The site on CheW, a chemotaxis protein from Halobacteriaceae, posed a mixed chemical problem. Its strands and short helices set hydrophobic side chains among acidic ones and open backbone groups, so an antibody Fv had to cover nonpolar surface without stranding polar atoms. Every structure and binding outcome described here was computed, not measured.

Target sequence: MAAVAAYQVLEFELGGKRYCVALEAVDEIVTNENEITEIPQAPAEVVGVTDLRGETTTIIDPRRALGLSTGAEAKYVVVFATDEEPIGWLIEDVSQVAAHEERALDESVATDAVNGVFKREETFSIWVDPTSIHDTALEAT

Starting Fv: VH: EVKLVESGGGLVKPGGSLKLSCTASGITLDILFASWVRQIPEKRLEWVASIFYKDEAYYPDSVKGRFTISRDNVRNILYLQMSSLRSEDTALYYCARNLALKYWGQGTLVTVSS VL: DIVMTQAAFSNPVTLGTSASISCRSTKSPLSSYGPIPLYWYLQKPGQSPQLLIYQLSRRASGVPDRFSSSGSGTDFTLRISRVEAEDVGVYYCAQWDGLLITFGGGTKLEIK

Predicted starting complex, target first:
Amino acid sequence: MAAVAAYQVLEFELGGKRYCVALEAVDEIVTNENEITEIPQAPAEVVGVTDLRGETTTIIDPRRALGLSTGAEAKYVVVFATDEEPIGWLIEDVSQVAAHEERALDESVATDAVNGVFKREETFSIWVDPTSIHDTALEAT
Amino acid sequence: EVKLVESGGGLVKPGGSLKLSCTASGITLDILFASWVRQIPEKRLEWVASIFYKDEAYYPDSVKGRFTISRDNVRNILYLQMSSLRSEDTALYYCARNLALKYWGQGTLVTVSS
Amino acid sequence: DIVMTQAAFSNPVTLGTSASISCRSTKSPLSSYGPIPLYWYLQKPGQSPQLLIYQLSRRASGVPDRFSSSGSGTDFTLRISRVEAEDVGVYYCAQWDGLLITFGGGTKLEIK
Repeated sequence: MAAVAAYQVLEFELGGKRYCVALEAVDEIVTNENEITEIPQAPAEVVGVTDLRGETTTIIDPRRALGLSTGAEAKYVVVFATDEEPIGWLIEDVSQVAAHEERALDESVATDAVNGVFKREETFSIWVDPTSIHDTALEAT
Repeated sequence: EVKLVESGGGLVKPGGSLKLSCTASGITLDILFASWVRQIPEKRLEWVASIFYKDEAYYPDSVKGRFTISRDNVRNILYLQMSSLRSEDTALYYCARNLALKYWGQGTLVTVSS
Repeated sequence: DIVMTQAAFSNPVTLGTSASISCRSTKSPLSSYGPIPLYWYLQKPGQSPQLLIYQLSRRASGVPDRFSSSGSGTDFTLRISRVEAEDVGVYYCAQWDGLLITFGGGTKLEIK
């Protein structure tokens, strides 16, 4: 049965915890193998820019925006399309694509950057809003 | 630029099997989502298989149980194993990548005929 | 099963004028939580399909701003202002329902 309120999300690891974003917000995922050129005086969340197949992509480390440890290697980049240039997030690992029912969503913990948490048995997935994180990270630039 | 090249098409009898391949090249490749889409020339497009990261596969009812999508991430090759082929499976088979199907190959023709 | 319905032909248009292509779905793709998974593709004669519009209204890279898309409920429209000769082809709408993809039957744009 296809539920209208089912949430399709991309789940990934940041700081030892599982996070997710709406699947349709994701443009692509690539391995973190391109050189990143640092931008002087950029906000702390902005790692720099990279050239992704001829298109300049701003690279953000969402762990910095979420107050998480940045010690673990970021193996992948999740790319989001925007009205201007693409934005990529450094993520530690890709977990899965998941579907969550509406009743699994706990919005009582929502913040500007966090829409809520999906609970599933003994695990949870923190649902973040990419636009909120991008707006905060890039307003000083 | 991302370049997708399909191969393995050809003539096969009803009830037969065929394995299609799609090679992908480019500086950095999308690893999240890949699909096969087919088309009878000048007719509608029909999605026939998708594969997500960690090899979760999806199919429409028209091919479920007969087609299997798989991939080799080391060599960047996407496969479509087709079995129990029928005349209505005759089509040009495209490899497509990206969640929005942004990248398409040129297609490989499969003809199922006695 | 989702069915996406398009007329097989557009009204023929004169170069430089506007064209509209309609798409109707049996299930609304509208979502309360994220981008709307409604897509448009163009297949020019002899070519593979190419992405024009994703997420209802966002233009793919390299697509001119004379292409736009809108809609609500189950009814969606692709608009082409200032139609050019290179716009000839078949336009497909598509809906992504979870991980499943459904294409419309395609609408052929014809120039007078």

Binder residues carry the prefix H: (heavy chain) or L: (light chain), target residues carry none, and numbering is sequential along each chain. In the starting model, the heavy chain lay against the Val26 to Val30 stretch, Val94 and Val97, while the light chain covered Tyr7, the Ala22 to Ala25 stretch and the loop around Thr82. Each variant was built on and compared with the baseline, the best design up to that point.

The first variant had leucine in place of H:Lys102 (CDR-H3), isoleucine in place of L:Pro35 (CDR-L1) and leucine in place of L:Tyr54 (framework). Predicted binding was reduced. The proline had rested against Glu24 and Ala25 and the tyrosine against Ala81, whereas the lysine had no regular partner. The variant could not be docked reliably, so its contacts offered no explanation, and no single mutation could be blamed.

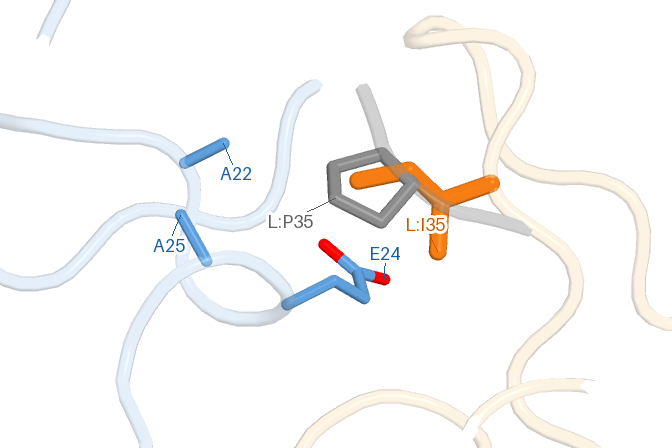
Isoleucine in place of L:Pro35 near Ala22, Glu24 and Ala25, with the old side chain gray, the new one orange and target residues blue. Here and below, any dashes link polar atoms that lie close in one sampled model; the text counts only contacts that most of the models share.

Leucine in place of L:Gly34, in CDR-L1, greatly reduced predicted binding. The glycine had only grazed Ala22, and the variant's position on the target was uncertain. The loop may have needed a backbone shape that glycine adopts easily, or lacked room for a side chain.

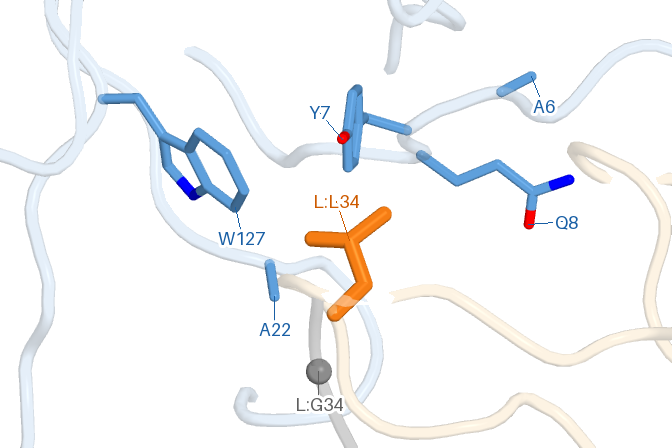
Leucine in place of L:Gly34, with Ala6, Tyr7, Gln8, Ala22 and Trp127.

With asparagine in place of L:Tyr33 and tyrosine in place of L:Pro35, both in CDR-L1, predicted binding was improved, and this variant became the baseline. L:Tyr33 had contacted Tyr7, Ala22 and Trp127 and hydrogen-bonded to the Gln8 backbone. The asparagine kept that bond and the Ala22 contact and added a hydrogen bond to Glu24, while L:Tyr35 covered Glu24 and Ala25 as the proline had. L:Ser31 also bonded to Glu24, and L:Ser32 to the Ala6 backbone. Better pairing of the Glu24 carboxylate plausibly helped, although the two mutations were not separated.

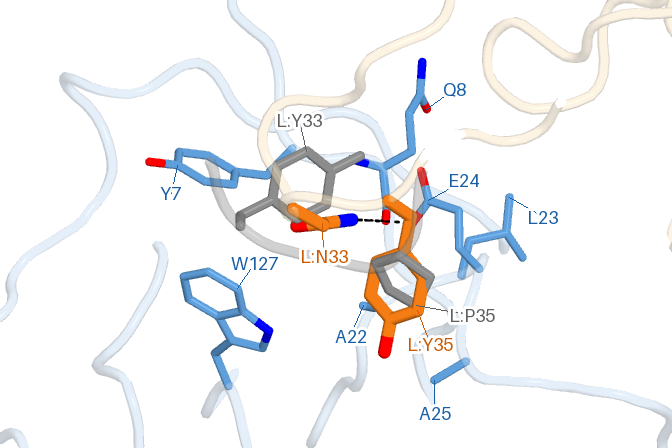
Asparagine in place of L:Tyr33 and tyrosine in place of L:Pro35, with Tyr7, Gln8, Ala22 to Ala25 and Trp127.

Predicted binding was reduced by valine in place of L:Asn33. Valine reached Tyr7 and Trp127 but lost the hydrogen bonds to the Gln8 backbone and Glu24, and the bond from L:Ser31 to Glu24 disappeared too. Hydrophobic contact apparently did not make up for the polar amide.

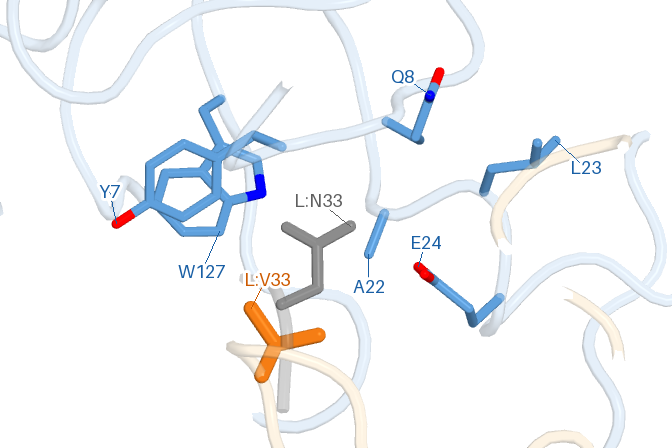
Valine in place of L:Asn33, with Tyr7, Gln8, Glu24 and Trp127.

Histidine in place of H:Tyr53, in CDR-H2, improved predicted binding and was carried forward. Both rings lay against Tyr76 and Val94, but the tyrosine's hydrogen bond to Tyr76 gave way to one from histidine to the Val94 backbone. H:Leu99 also gained contact with Ile29. The smaller polar ring may have fitted more closely along this strand.

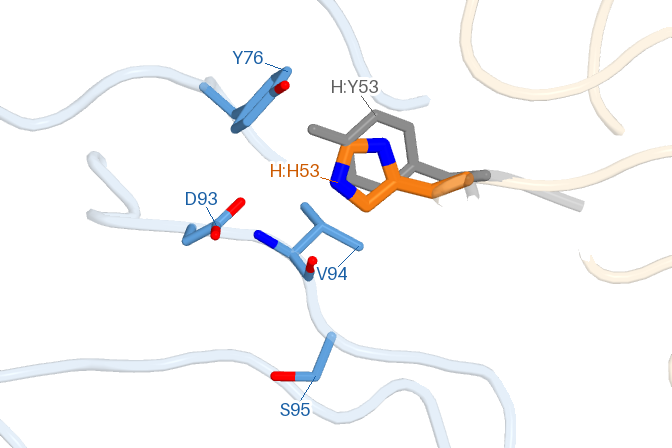
Histidine in place of H:Tyr53, with Tyr76, Asp93, Val94 and Ser95.

When tryptophan stood in place of H:Leu32, in CDR-H1, predicted binding was improved, giving a new baseline. Leucine had touched Ile29, Tyr76 and Val94. Tryptophan extended across Leu10 and Val26 through Ile29 and hydrogen-bonded to the Asp27 backbone. An indole offers both a broad nonpolar face and an NH donor, which probably suited this hydrophobic patch edged by backbone.

The Fv also shifted on the target. H:Ile31 settled against Ile29 and Tyr76, and H:Phe33 against Val97, while H:Phe52 left Leu10 and Ile29 and H:His53 lost its bond to Val94.

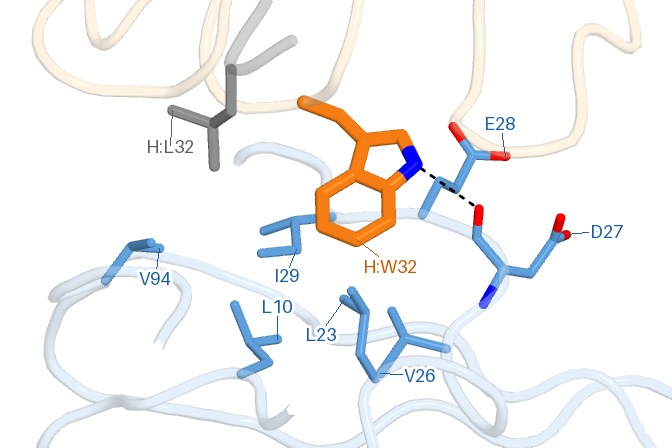
Tryptophan in place of H:Leu32, with Leu10, Leu23, Val26 to Ile29 and Val94.

A variant combining glutamine in place of H:Glu56 (CDR-H2), phenylalanine in place of L:Ser31 and glutamate in place of L:Ser32 (both CDR-L1) showed reduced predicted binding. The glutamine merely brushed Ser95, where the glutamate had no lasting contact. Phenylalanine traded the serine's hydrogen bond to Glu24 for contact with Gln8, and L:Asn33 also let go of Glu24. L:Glu32 remained against Ala6 and Tyr7 but approached the target's Glu102. Either the lost bonds or repulsion between the carboxylates could have contributed.

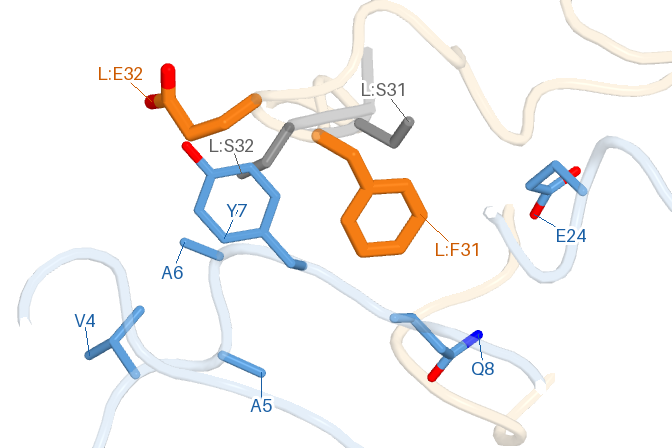
Glutamate in place of L:Ser32 and phenylalanine in place of L:Ser31, with Val4 to Gln8 and Glu24.

Aspartate in place of H:Phe52 (CDR-H2), together with valine in place of L:Lys27 (CDR-L1), reduced predicted binding. The phenyl ring had covered Gln96 and Val97, whereas aspartate scarcely reached Val97, and new contacts from H:Lys54 to Val94 and Ser95 did not compensate. Neither residue at L:27 engaged the target, so putting a short, charged group beside hydrophobic surface was the likelier cause.

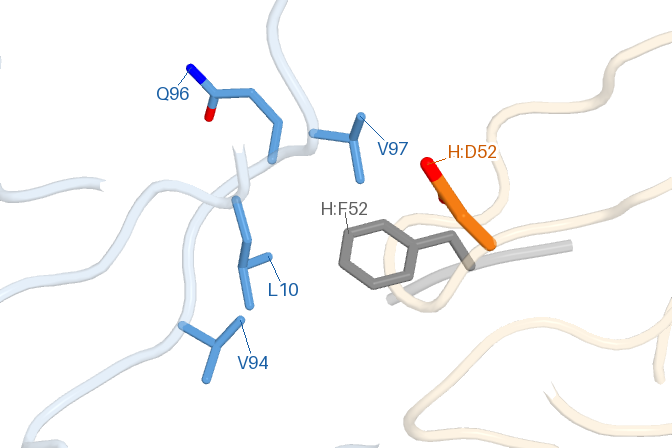
Aspartate in place of H:Phe52, with Leu10, Val94, Gln96 and Val97.

The next variant had glycine in place of L:Ser32 (CDR-L1), glycine in place of L:Trp96 and asparagine in place of L:Gly98 (both CDR-L3). Predicted binding was improved, and all three mutations entered the baseline. L:Asn98 hydrogen-bonded to Gln8, which the glycine had only skimmed. L:Gly32 gave up the bond to the Ala6 backbone and most contact with Tyr7, and L:96 stayed clear of the target.

Nearby, L:Tyr39 replaced L:Ser31 and L:Asn33 as the hydrogen-bond partner of Glu24, and L:Asn33 moved against Trp127. The new amide pairing or a relaxation of the loops may have helped, but neither was isolated.

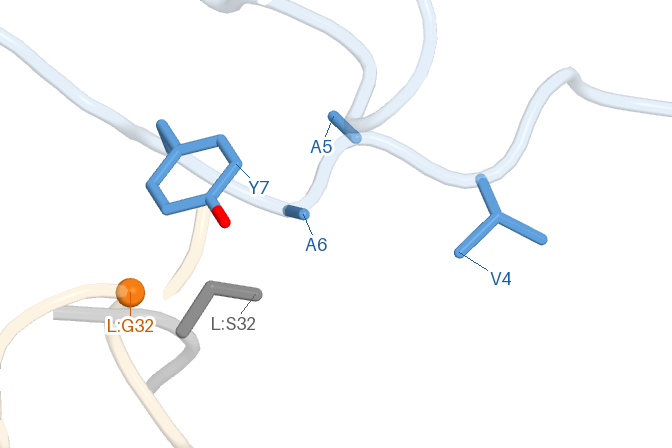
Glycine in place of L:Ser32, with Val4, Ala5, Ala6 and Tyr7.

Histidine in place of H:Tyr103, in CDR-H3, left predicted binding essentially unchanged and was not retained. By this stage the tyrosine was only marginally in touch with Arg53, and histidine made no persistent contact. L:Ser61 gained a hydrogen bond to Glu55, while L:Tyr54 lost packing against Asp27. H:103 appeared to be peripheral.

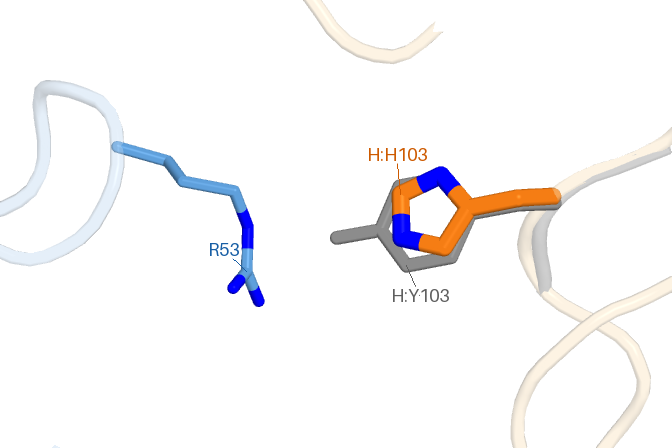
Histidine in place of H:Tyr103, with Arg53.

Proline in place of H:Phe33 (CDR-H1) and leucine in place of H:His53 together caused a large reduction in predicted binding. Leucine kept the Val94 contact and added Gln96, but proline lost the phenylalanine's contact with Val97, and H:Phe52 withdrew from Gln96. Proline also restricts the backbone and might have disturbed the adjacent H:Trp32, although the leucine could have shared the blame.

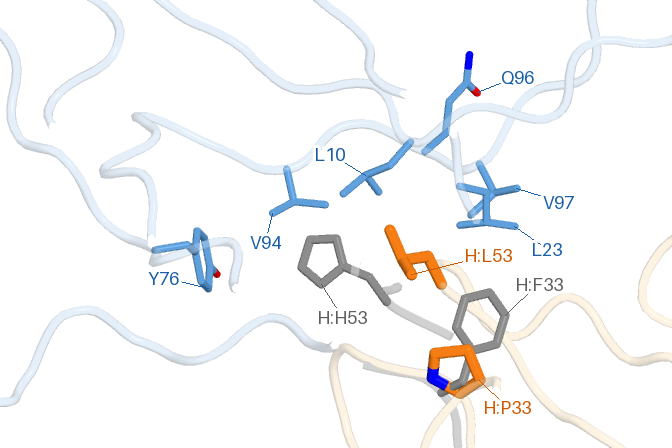
Leucine in place of H:His53 and proline in place of H:Phe33, with Leu10, Leu23, Tyr76, Val94, Gln96 and Val97.

Predicted binding was reduced with tyrosine in place of H:Phe33 and arginine in place of L:Gly32. Unlike the glycine, arginine lay firmly along Ala5 to Tyr7, hydrogen-bonded to Tyr7 and formed a salt bridge with Glu102. The tyrosine, however, only glanced off Leu23 and Val97, and H:Asn98 lost its bond to the Asp27 backbone. An exposed salt bridge often gains little because water competes for both charges, and this one may not have offset a hydroxyl placed near hydrophobic residues.

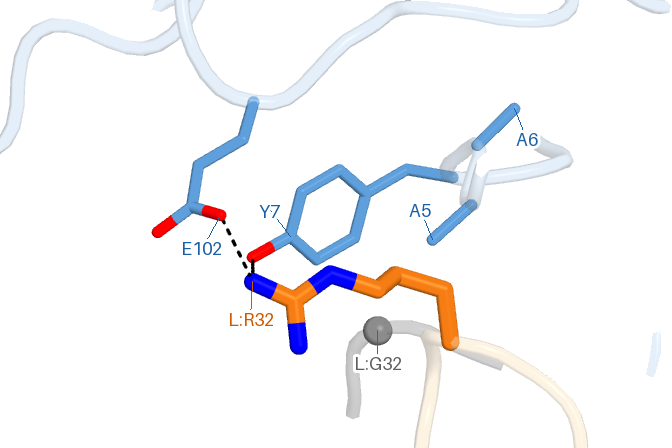
Arginine in place of L:Gly32, with Ala5, Ala6, Tyr7 and Glu102.

Asparagine in place of H:Ile31 (CDR-H1), leucine in place of H:Phe33 and arginine in place of H:His53 sharply reduced predicted binding. Asparagine preserved the contacts with Ile29 and Tyr76, reached Val30 and hydrogen-bonded to Thr31. Leucine fell short of Val97, and arginine exchanged the histidine's packing against Val94 for loose contact with Tyr76 and Asp93 to Ser95. The salt bridge from H:Arg97 to Glu28 also broke. Looser coverage of the two valines was a plausible, though unisolated, cause.

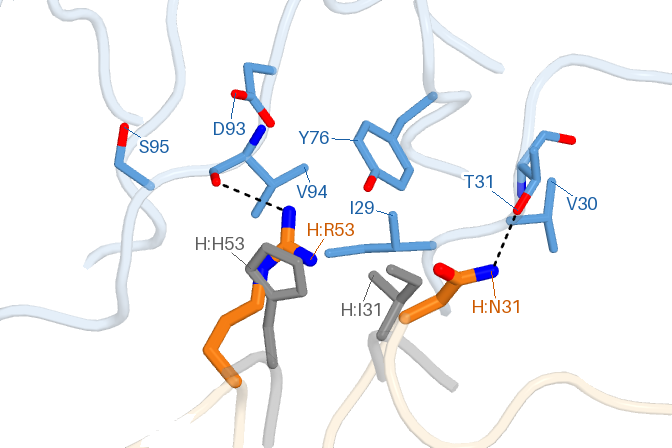
Asparagine in place of H:Ile31 and arginine in place of H:His53, with Ile29 to Thr31, Tyr76 and Asp93 to Ser95.

With arginine in place of H:Trp32, predicted binding was greatly reduced. The arginine abandoned the patch around Leu10, Leu23 and Ile29, along with the bond to the Asp27 backbone. It lay instead against Val30, near the like-charged Arg53, and paired with Glu28 as H:Arg97 lost that partner. Exchanging one salt bridge for another evidently could not repay the uncovered nonpolar surface.

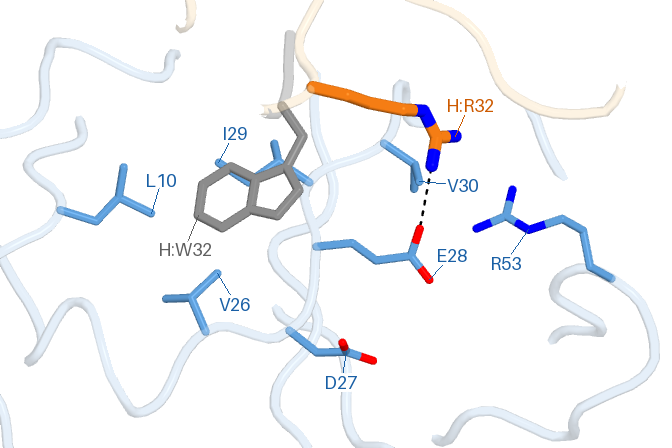
Arginine in place of H:Trp32, with Leu10, Val26 to Val30 and Arg53.

Asparagine in place of H:Arg97, in CDR-H3, strongly reduced predicted binding. The arginine had formed a salt bridge with Glu28, despite lying near Arg53, and the shorter, neutral asparagine did not engage the target. L:Tyr54 also lost Asp27, and L:Tyr39 loosened against Glu24, suggesting that the arginine helped seat both chains.

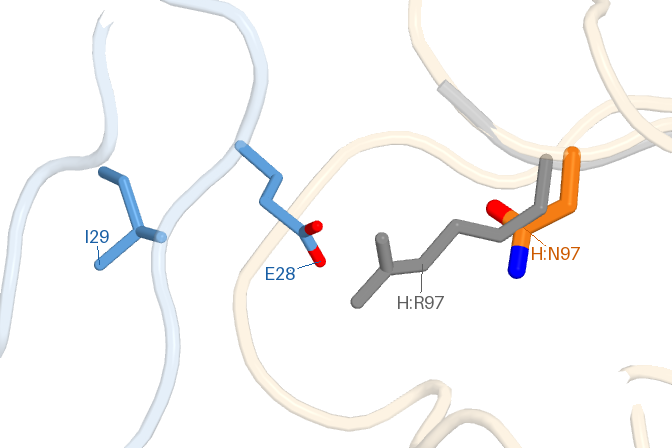
Asparagine in place of H:Arg97, with Glu28 and Ile29.

A variant with arginine in place of H:Trp32 and serine in place of H:Asn98 (CDR-H3) showed severely reduced predicted binding. Both original residues had hydrogen-bonded to the Asp27 backbone, and without them no dependable binding mode emerged. Because the arginine alone had already caused a large drop, the serine's effect could not be judged.

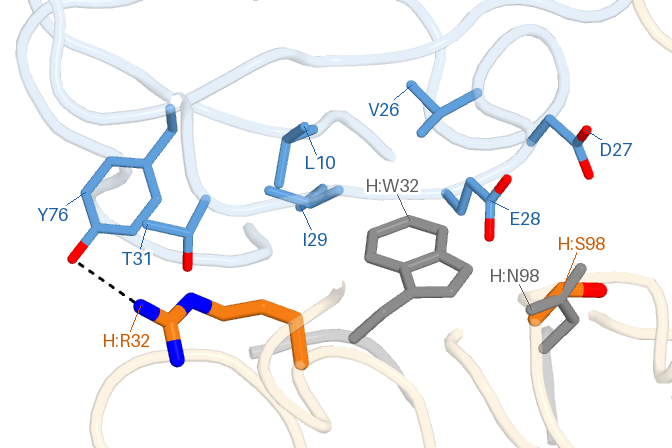
Arginine in place of H:Trp32 and serine in place of H:Asn98, with Leu10, Val26 to Ile29, Thr31 and Tyr76.

The best design overall carried H:Trp32, H:His53, L:Gly32, L:Asn33, L:Tyr35, L:Gly96 and L:Asn98. Its predicted binding was greatly improved over the starting Fv, and its interface was modelled with confidence.

Final Fv: VH: EVKLVESGGGLVKPGGSLKLSCTASGITLDIWFASWVRQIPEKRLEWVASIFHKDEAYYPDSVKGRFTISRDNVRNILYLQMSSLRSEDTALYYCARNLALKYWGQGTLVTVSS VL: DIVMTQAAFSNPVTLGTSASISCRSTKSPLSGNGYIPLYWYLQKPGQSPQLLIYQLSRRASGVPDRFSSSGSGTDFTLRISRVEAEDVGVYYCAQGDNLLITFGGGTKLEIK

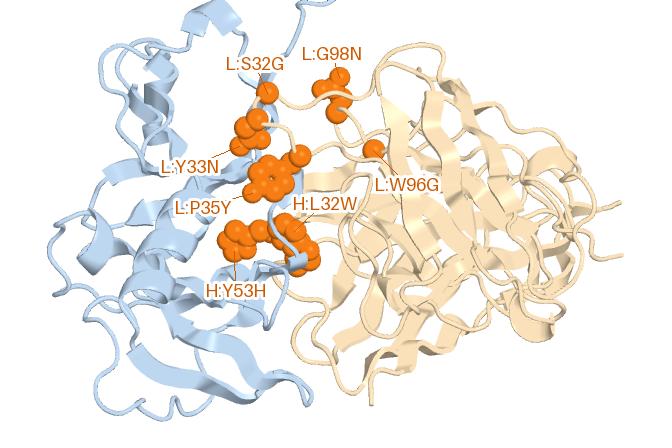
The final complex, with the target pale blue, the binder pale orange and side chains that differ from the start as orange spheres.

The predictions favored a hydrophobic heavy-chain core bordered by polar partners. The clearest preferences were tryptophan at H:32, spanning Leu10, Leu23 and Val26 to Ile29, and arginine at H:97, paired with Glu28. Phenylalanines at H:33 and H:52 covering Val97, and histidine at H:53 against Val94, were also favored, although the phenylalanines were only replaced alongside other mutations. On the light chain, the predictions favored glycine at L:34 and asparagine over valine at L:33. The best model also supplied hydrogen-bond partners for Gln8 (L:Asn98), Glu24 (L:Tyr39) and Asp27 (L:Tyr54, H:Asn98), and a salt bridge for Asp83 (L:Arg58). The predictions argued against placing charge on the hydrophobic core, adding bulk at L:34, removing the positive partner of Glu28, or trading central packing for salt bridges at the rim.